# Editing a minibinder against ribosomal RNA small subunit methyltransferase E

Target, from Corynebacterium: MSLPVFFASAPLSQVGEATELTGPEARHAVTVKRIGLGERIQLIDGAGRWAEIEVTETVGKDHLTGVVLNAGECERPEPYVIVVQALPKAERSELAVDLATQAGADEIIPWQAARCIAKWQGAKRSKGVQKWQSAAAAAAKQSRRVTVPEVWEPVSTAQLAQLIDGHTAVVLHEEASQPLAQLAPEFSGTVFLIVGPEGGIGDDEVALLRSAGAQPVVLGPQVLRTASAAMVALSVIGAATSRWGG

Starting minibinder, 93 residues: GANNYILMIVLKFIWWVARKFGDYVSEEEIERFKKEIEATPPEGYEERLEKAYEAIARILENNPKISEKKKKILLAKLKRRYEQKMKELERAE

Folding the sequences together gives this model.
Amino acid sequence: MSLPVFFASAPLSQVGEATELTGPEARHAVTVKRIGLGERIQLIDGAGRWAEIEVTETVGKDHLTGVVLNAGECERPEPYVIVVQALPKAERSELAVDLATQAGADEIIPWQAARCIAKWQGAKRSKGVQKWQSAAAAAAKQSRRVTVPEVWEPVSTAQLAQLIDGHTAVVLHEEASQPLAQLAPEFSGTVFLIVGPEGGIGDDEVALLRSAGAQPVVLGPQVLRTASAAMVALSVIGAATSRWGG
Amino acid sequence: GANNYILMIVLKFIWWVARKFGDYVSEEEIERFKKEIEATPPEGYEERLEKAYEAIARILENNPKISEKKKKILLAKLKRRYEQKMKELERAE
Repeated sequence: MSLPVFFASAPLSQVGEATELTGPEARHAVTVKRIGLGERIQLIDGAGRWAEIEVTETVGKDHLTGVVLNAGECERPEPYVIVVQALPKAERSELAVDLATQAGADEIIPWQAARCIAKWQGAKRSKGVQKWQSAAAAAAKQSRRVTVPEVWEPVSTAQLAQLIDGHTAVVLHEEASQPLAQLAPEFSGTVFLIVGPEGGIGDDEVALLRSAGAQPVVLGPQVLRTASAAMVALSVIGAATSRWGG
Repeated sequence: GANNYILMIVLKFIWWVARKFGDYVSEEEIERFKKEIEATPPEGYEERLEKAYEAIARILENNPKISEKKKKILLAKLKRRYEQKMKELERAE
């Protein structure tokens, strides 16, 4: 059974040691989630280390202390799935990150595809990455993950093609004939899962990604919105591989 | 392909530093680290990552506006991230 997750503000303590949570994260725990004495919570560093603590005291609205009961580091998932997400329309942008994170994305690469309505240039570039990273962190806590997917600096289609060359890569394309479910059982190592924008992936972009080794795949008979596609694909991969015990 | 992915592992360390330590490491220093990494041949990536980590640690250690308690916390986070990225780099090579 999973525990409520909070980010540690200091290095995680060892089993048997006292520890504390302070600041805004502690306020979230104590005041918003109303975590109290004797309850168990999980502290994480966002990069795979975790500590299960039993709360021994809460102080005010934004401080708790506890003792570490257990601690560890999670293993790297196999296959390791990097979601390449074409920038969705602004109102759905963080939703795509939220859903991909809940479904187990290991890393998220924003992709400035040709047909993206959103453009991340100048100050919007760094703000976009920051908003996606914050969304990933929030979704990781809500889904009780010990890892937060890292959000990359955005890539162009040419950069994406260079990046995936030599790696397993699939691109979700509704006119493709190869079902992802048929390929997924053979996935190993690092897998790039490429999701296009609402307007689709241009023919030149598909050709470039295919030349770099990406295989176009289809999920099911329904057309999915770009914000949902990664989550569905991650679920197919999870069910078909050892990622979900498969 | 493989060299581009490996290069990105090293650059991810700098991206993380920019996001997490932007109050302490200037944009000019970040850009310099990025340029040094981008100019590094593939056989030098491990040394470059180590050099960047050491330089950033020194910047934090020498900042008089950071309390000693906070320096210890920041340096521990930096070291953990560096170790994580070095492990990723060795796995990819």

The site on this methyltransferase has a largely hydrophobic patch, formed by Ile82, Trp152, Leu163 and Phe192, and a charged region that includes Asp45, Arg49, Glu73, Glu107 and Glu150. The binder lays helix 1 over the patch, while helix 4 meets mostly charged residues. All structures and binding effects here are computed rather than measured.

Every edit is made in the binder, and each mutant is compared with the parent sequence, the best design so far.

## G1Y, M8F, E83Q and R91D

Problem: Binder Gly1 grazes the target around Gln162, Met8 rests on target Trp152, Glu83 has no steady contact, and Arg91 lies against target Arg76. Is this mutant predicted to improve on the parent sequence?

Solution: No, it is a large step backward. No reliable pose emerges, and the blame cannot be assigned to one edit.

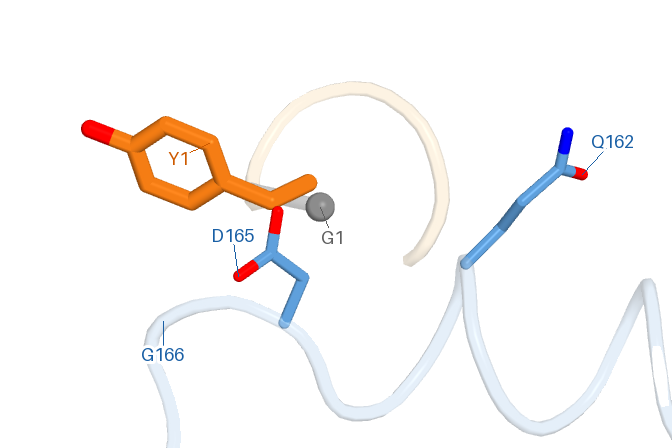
G1Y near target Gln162, Asp165 and Gly166, with the old residue gray, the new one orange and the target's residues blue. Here and below, any dashes link polar atoms that lie close in one sampled model; some don't hold up in repeat predictions, and the text doesn't count them.

## M8R

Problem: In helix 1, binder Met8 rests on target Trp152. Does M8R improve predicted binding, or is it a liability?

Solution: It is a severe liability, leaving no dependable pose. A charge is probably poorly tolerated against this hydrophobic patch.

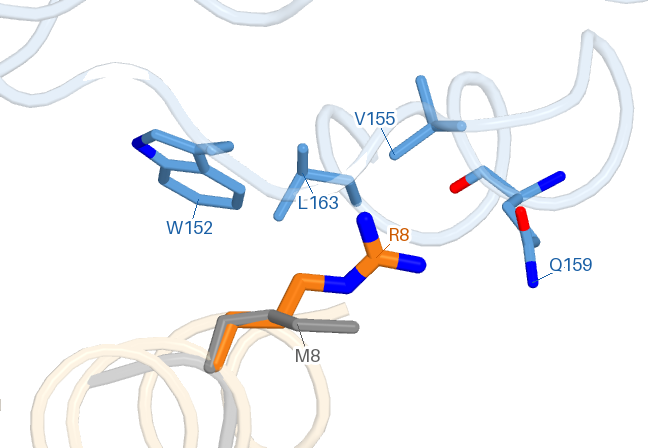
M8R laid onto the earlier pose, with target Trp152, Val155, Gln159 and Leu163.

## F13L and Q84N

Problem: Binder Phe13 in helix 1 has no steady target contact, and Gln84 in helix 4 brushes target Ala47. How is the mutant expected to fare?

Solution: It fares better and becomes the parent sequence. Leu13 stays off the target and Asn84 still brushes Ala47, so the contacts do not explain the gain.

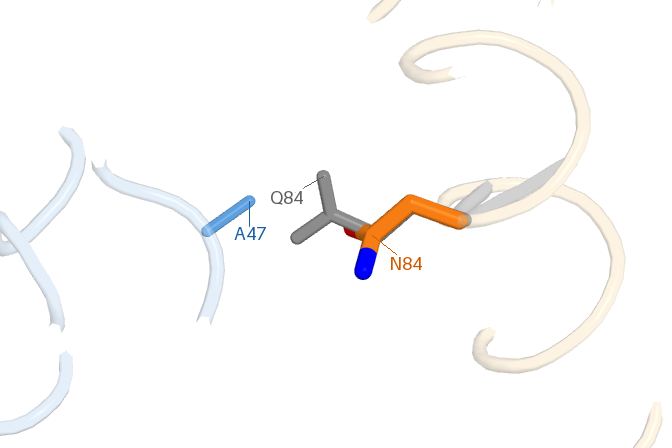
Q84N beside target Ala47.

## I73Y

Problem: In helix 4, binder Ile73 just reaches target Ser9. What does I73Y do to computed binding strength?

Solution: It decreases. The tyrosine also only skims Ser9, so the contacts offer no clear cause.

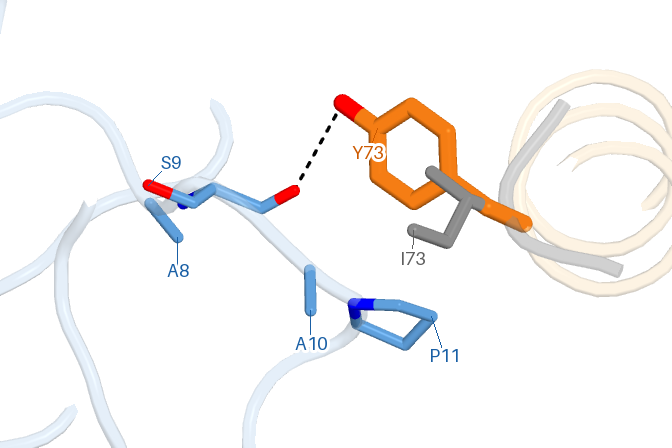
I73Y with target Ala8, Ser9, Ala10 and Pro11.

## N4Y

Problem: Early in helix 1, binder Asn4 leans on target Gln162. Is N4Y predicted to be an improvement?

Solution: Yes, and it is carried forward. Tyr4 lies across target Gln159, Gln162 and Leu163, suggesting that a broad ring covers this target helix better than a short amide.

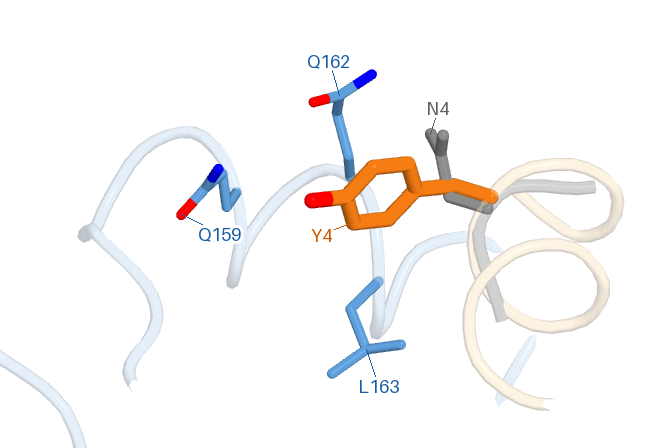
N4Y with target Gln159, Gln162 and Leu163.

## Y5M, A76V, R81L and E88D

Problem: Binder Tyr5 nestles among target Ile82, Trp152, Leu163, His167 and Phe192. In helix 4, Ala76 touches target Pro11, Arg81 pairs with target Glu150, and Glu88 sits near target Glu107. Do these edits help or harm modelled binding?

Solution: They harm it greatly, and no trustworthy pose remains. Losing both an aromatic anchor and a salt bridge is a plausible cause, though neither is tested alone.

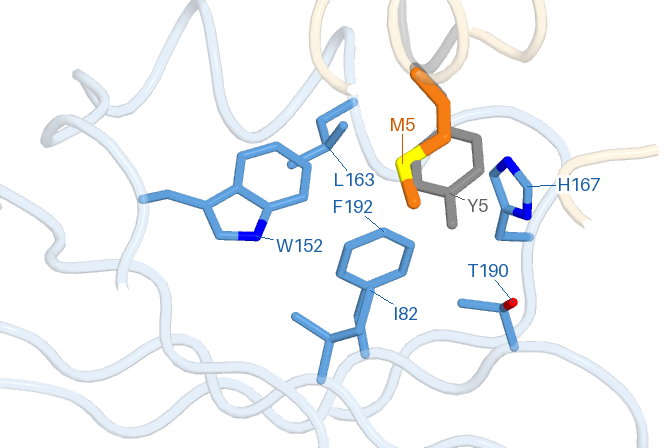
Y5M among target Ile82, Trp152, Leu163, His167 and Phe192.

## Y4N, M8F, E47K and I73R

Problem: Binder Tyr4 covers the target helix around Gln162, Met8 meets target Trp152, and Ile73 now rests on target Ala10. Glu47, in binder helix 3, has no steady contact. How does the mutant fare in prediction?

Solution: It fares far worse. Phe8 still meets Trp152, but Asn4 only grazes Gln162 and Arg73 loses contact. Target Glu73 trades binder Arg80 for Lys87 as its partner. Undoing the helpful N4Y probably contributes.

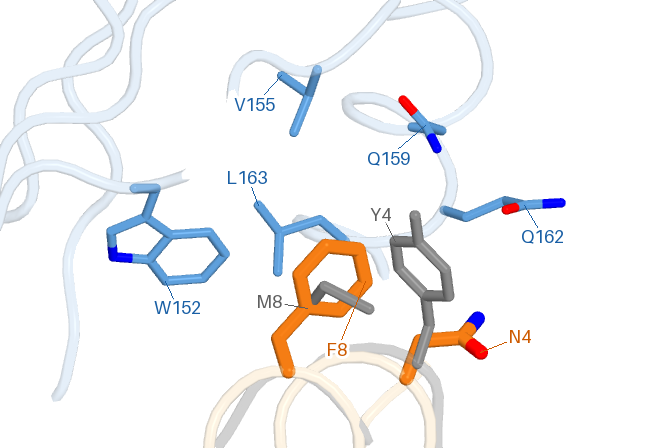
Y4N and M8F with target Trp152, Gln159, Gln162 and Leu163.

## A18K and G44E

Problem: Neither Ala18 in binder helix 1 nor Gly44 in helix 3 steadily touches the target. How do these edits affect predicted binding strength?

Solution: It is essentially unaffected, and the parent sequence stays. Lys18 merely brushes target Ser126 and Glu44 makes no steady contact, so both seem peripheral.

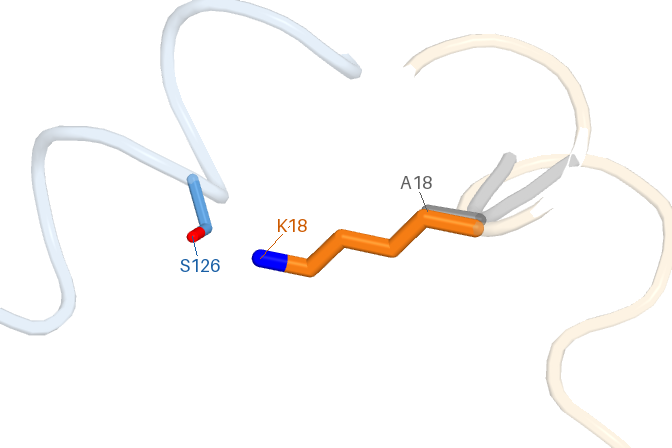
A18K near target Ser126.

## R81K

Problem: Binder Arg81 forms a salt bridge with target Glu150. Is R81K expected to be an improvement?

Solution: No, it is roughly equal and is not kept. Lys81 preserves the bridge, suggesting that either positive side chain serves. Elsewhere, binder Arg19 pairs with target Glu153, while binder Glu88 approaches the like charge of Glu150.

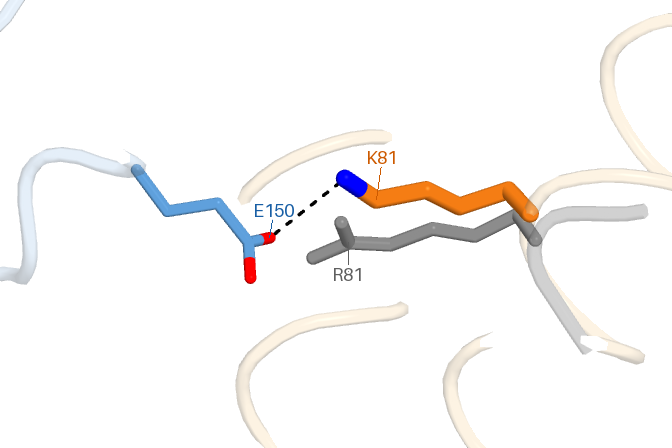
R81K beside target Glu150.

## E88R and R91Q

Problem: Binder Glu88 sits near target Glu107, and binder Arg91 lies against target Arg76, each facing a like charge. Do the edits improve computed binding, or are they a liability?

Solution: They are a major liability, with no reliable pose. Relieving apparent repulsion sounds helpful, and the contacts do not explain the loss.

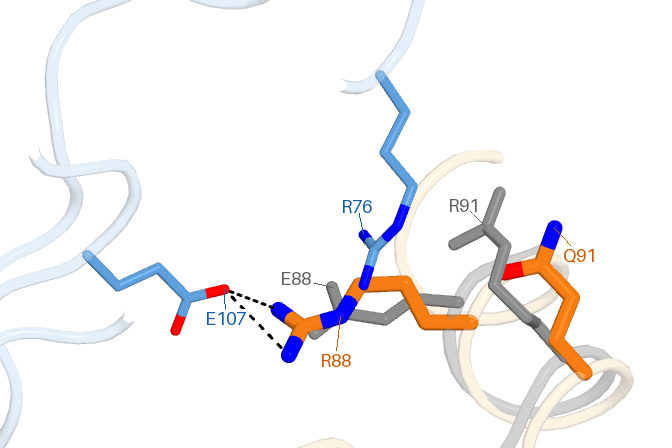
E88R and R91Q with target Arg76 and Glu107.

## M8L, K77E, R81H and R91S

Problem: Binder Met8 meets target Trp152, Lys77 skims target Ala8 and Ser9, Arg81 bridges to target Glu150, and Arg91 touches target Arg76. How is this mutant predicted to fare?

Solution: It fares much worse. Leu8 keeps Trp152, but Glu77 loses contact, and His81 and Ser91 barely reach the old partners. Binder Arg80 also loses its bridge to target Asp45. Removing positive charge beside an acidic surface may be the main cost.

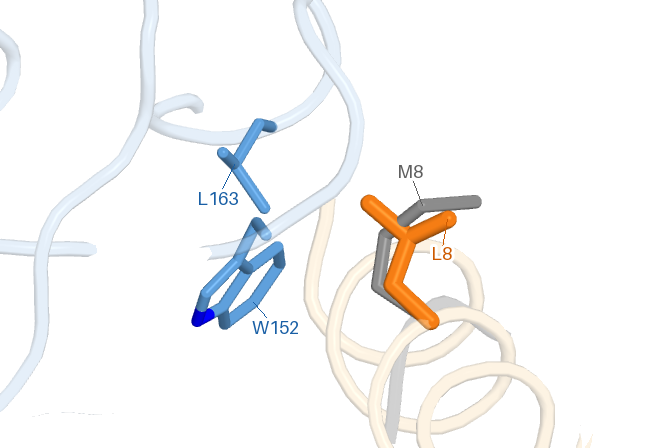
M8L with target Trp152 and Leu163.

## Y5L and R80E

Problem: Binder Tyr5 fills the hydrophobic patch, while Arg80 in helix 4 bridges to target Asp45 and Glu73 and lies against target Arg49. What happens to modelled binding strength?

Solution: It decreases. Leu5 retains only target Trp152 and Leu163. Glu80 pairs with Arg49 but faces the negative Asp45. Either reduced packing or charge reversal could be responsible.

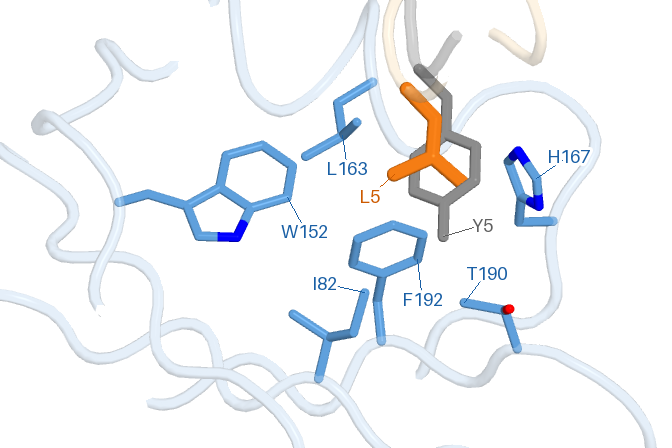
Y5L among target Ile82, Trp152, Leu163, His167 and Phe192.

## Y4N, K35E, K70Q and R80Y

Problem: Binder Tyr4 covers the target helix, Arg80 bridges to target Asp45 and Glu73, and Lys35 (helix 2) and Lys70 (helix 4) lack steady contacts. Is this mutant a predicted improvement?

Solution: No, it is a long step backward. The pose shifts: Asn4 leaves the target, Gln70 grazes target Arg76 and Thr190, and Tyr80 lands on target Trp152, Val155 and Gln159. Weakening both interface helices together may let the binder slip.

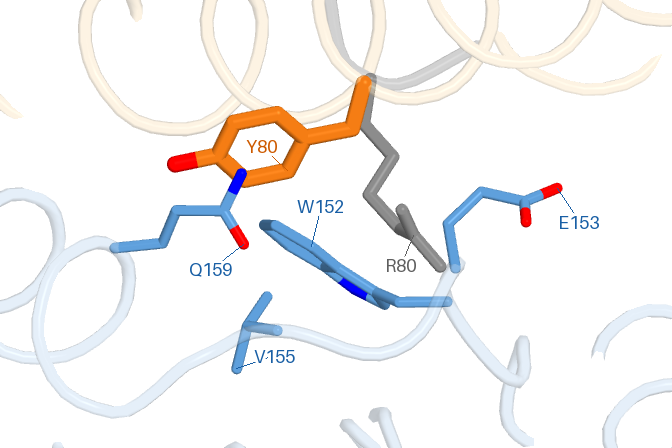
R80Y with target Trp152, Glu153, Val155 and Gln159, the old binder laid onto the new pose.

## Y4K, I14V, D23E and I37V

Problem: Binder Tyr4 spans target Gln159, Gln162 and Leu163, while binder Ile14, Asp23 and Ile37 have no steady target contact. Do the edits help predicted binding or hinder it?

Solution: They hinder it. Lys4 keeps Gln162 and Leu163 but misses Gln159, and neighbouring Tyr5 loses Leu163. This fits a preference for a ring at position 4, although the other edits may matter.

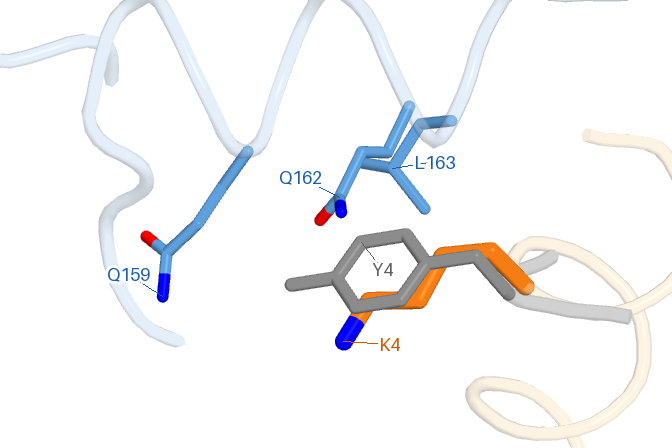
Y4K with target Gln159, Gln162 and Leu163.

## R80Y

Problem: Binder Arg80 pairs with target Asp45 and Glu73 beside target Arg49. How is R80Y alone expected to fare?

Solution: It fares worse. Tyr80 hydrogen-bonds to Asp45 and lies against it and Arg49, while binder Ile73 slips off target Ala10. A neutral hydroxyl apparently cannot replace the salt bridges.

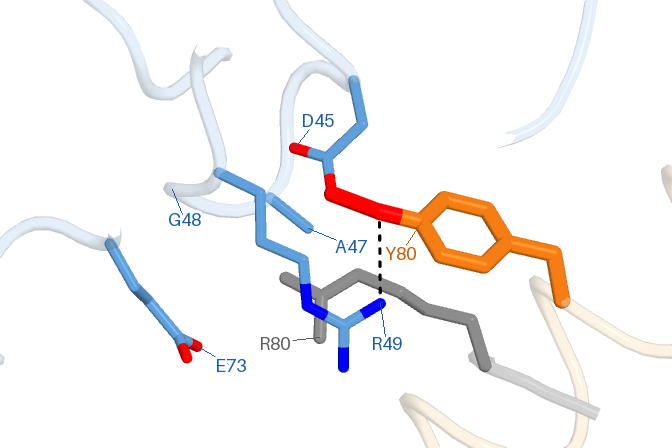
R80Y with target Asp45, Arg49 and Glu73.

## G1S, A2K, I6M and I73Y

Problem: Binder Gly1 now makes a backbone hydrogen bond with target Gln162, Ala2 grazes target Asp165, Ile6 has no steady contact, and Ile73 rests on target Ala10. What is the impact on computed binding strength?

Solution: It increases, and the edits are kept. The Ser1 backbone bonds to the backbones of target Gln162, Leu163 and Asp165. Lys2 brushes target Asp165 and His167, Met6 stays clear, and Tyr73 only skims target Ser9 and Ala10. Since I73Y alone is unfavorable in an earlier parent sequence, the gain plausibly comes from the N-terminal edits, though none is isolated.

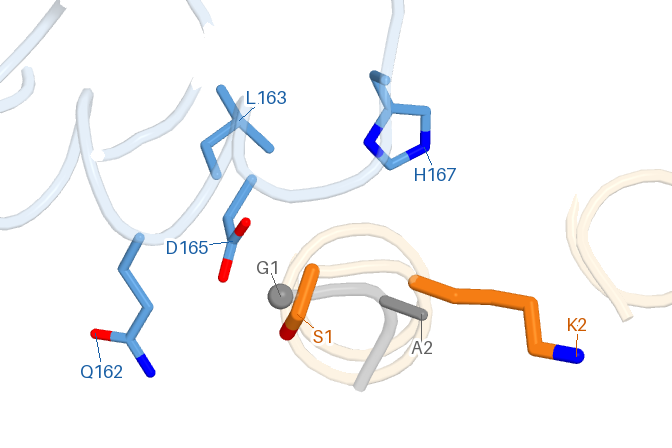
G1S and A2K with target Gln162, Leu163, Asp165 and His167.

## What this target wants from a binder

That mutant is the best overall. It carries G1S, A2K, N4Y, I6M, F13L, I73Y and Q84N, has a confidently modelled interface, and is predicted to bind far better than the starting design.

Final sequence: SKNYYMLMIVLKLIWWVARKFGDYVSEEEIERFKKEIEATPPEGYEERLEKAYEAIARILENNPKISEKKKKYLLAKLKRRYENKMKELERAE

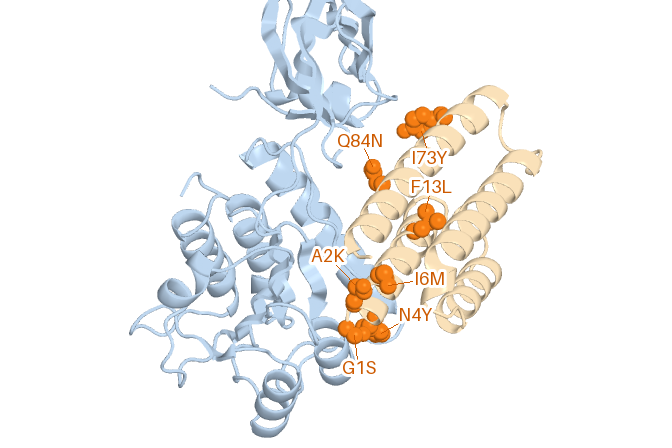
The final complex, with the target pale blue, the binder pale orange and side chains that differ from the start as orange spheres.

On binder helix 1, the predictions favor aromatic and hydrophobic side chains: Tyr4 across the target helix, Tyr5 in the hydrophobic patch, and Met8 on target Trp152. Binder Lys12 and Trp15 also meet Trp152 but remain untested. Ahead of the helix, binder Ser1 contributes backbone hydrogen bonds.

On helix 4, they favor positive charge: Arg80 toward target Asp45 and Glu73, and arginine or lysine at position 81 toward target Glu150, which also pairs with binder Lys85.

They disfavor arginine at binder position 8, tyrosine at 80 and asparagine at 4. Combined edits also caution, less conclusively, against replacing Tyr5, removing the charge at 81, or altering Glu88 and Arg91 simply because they face like charges.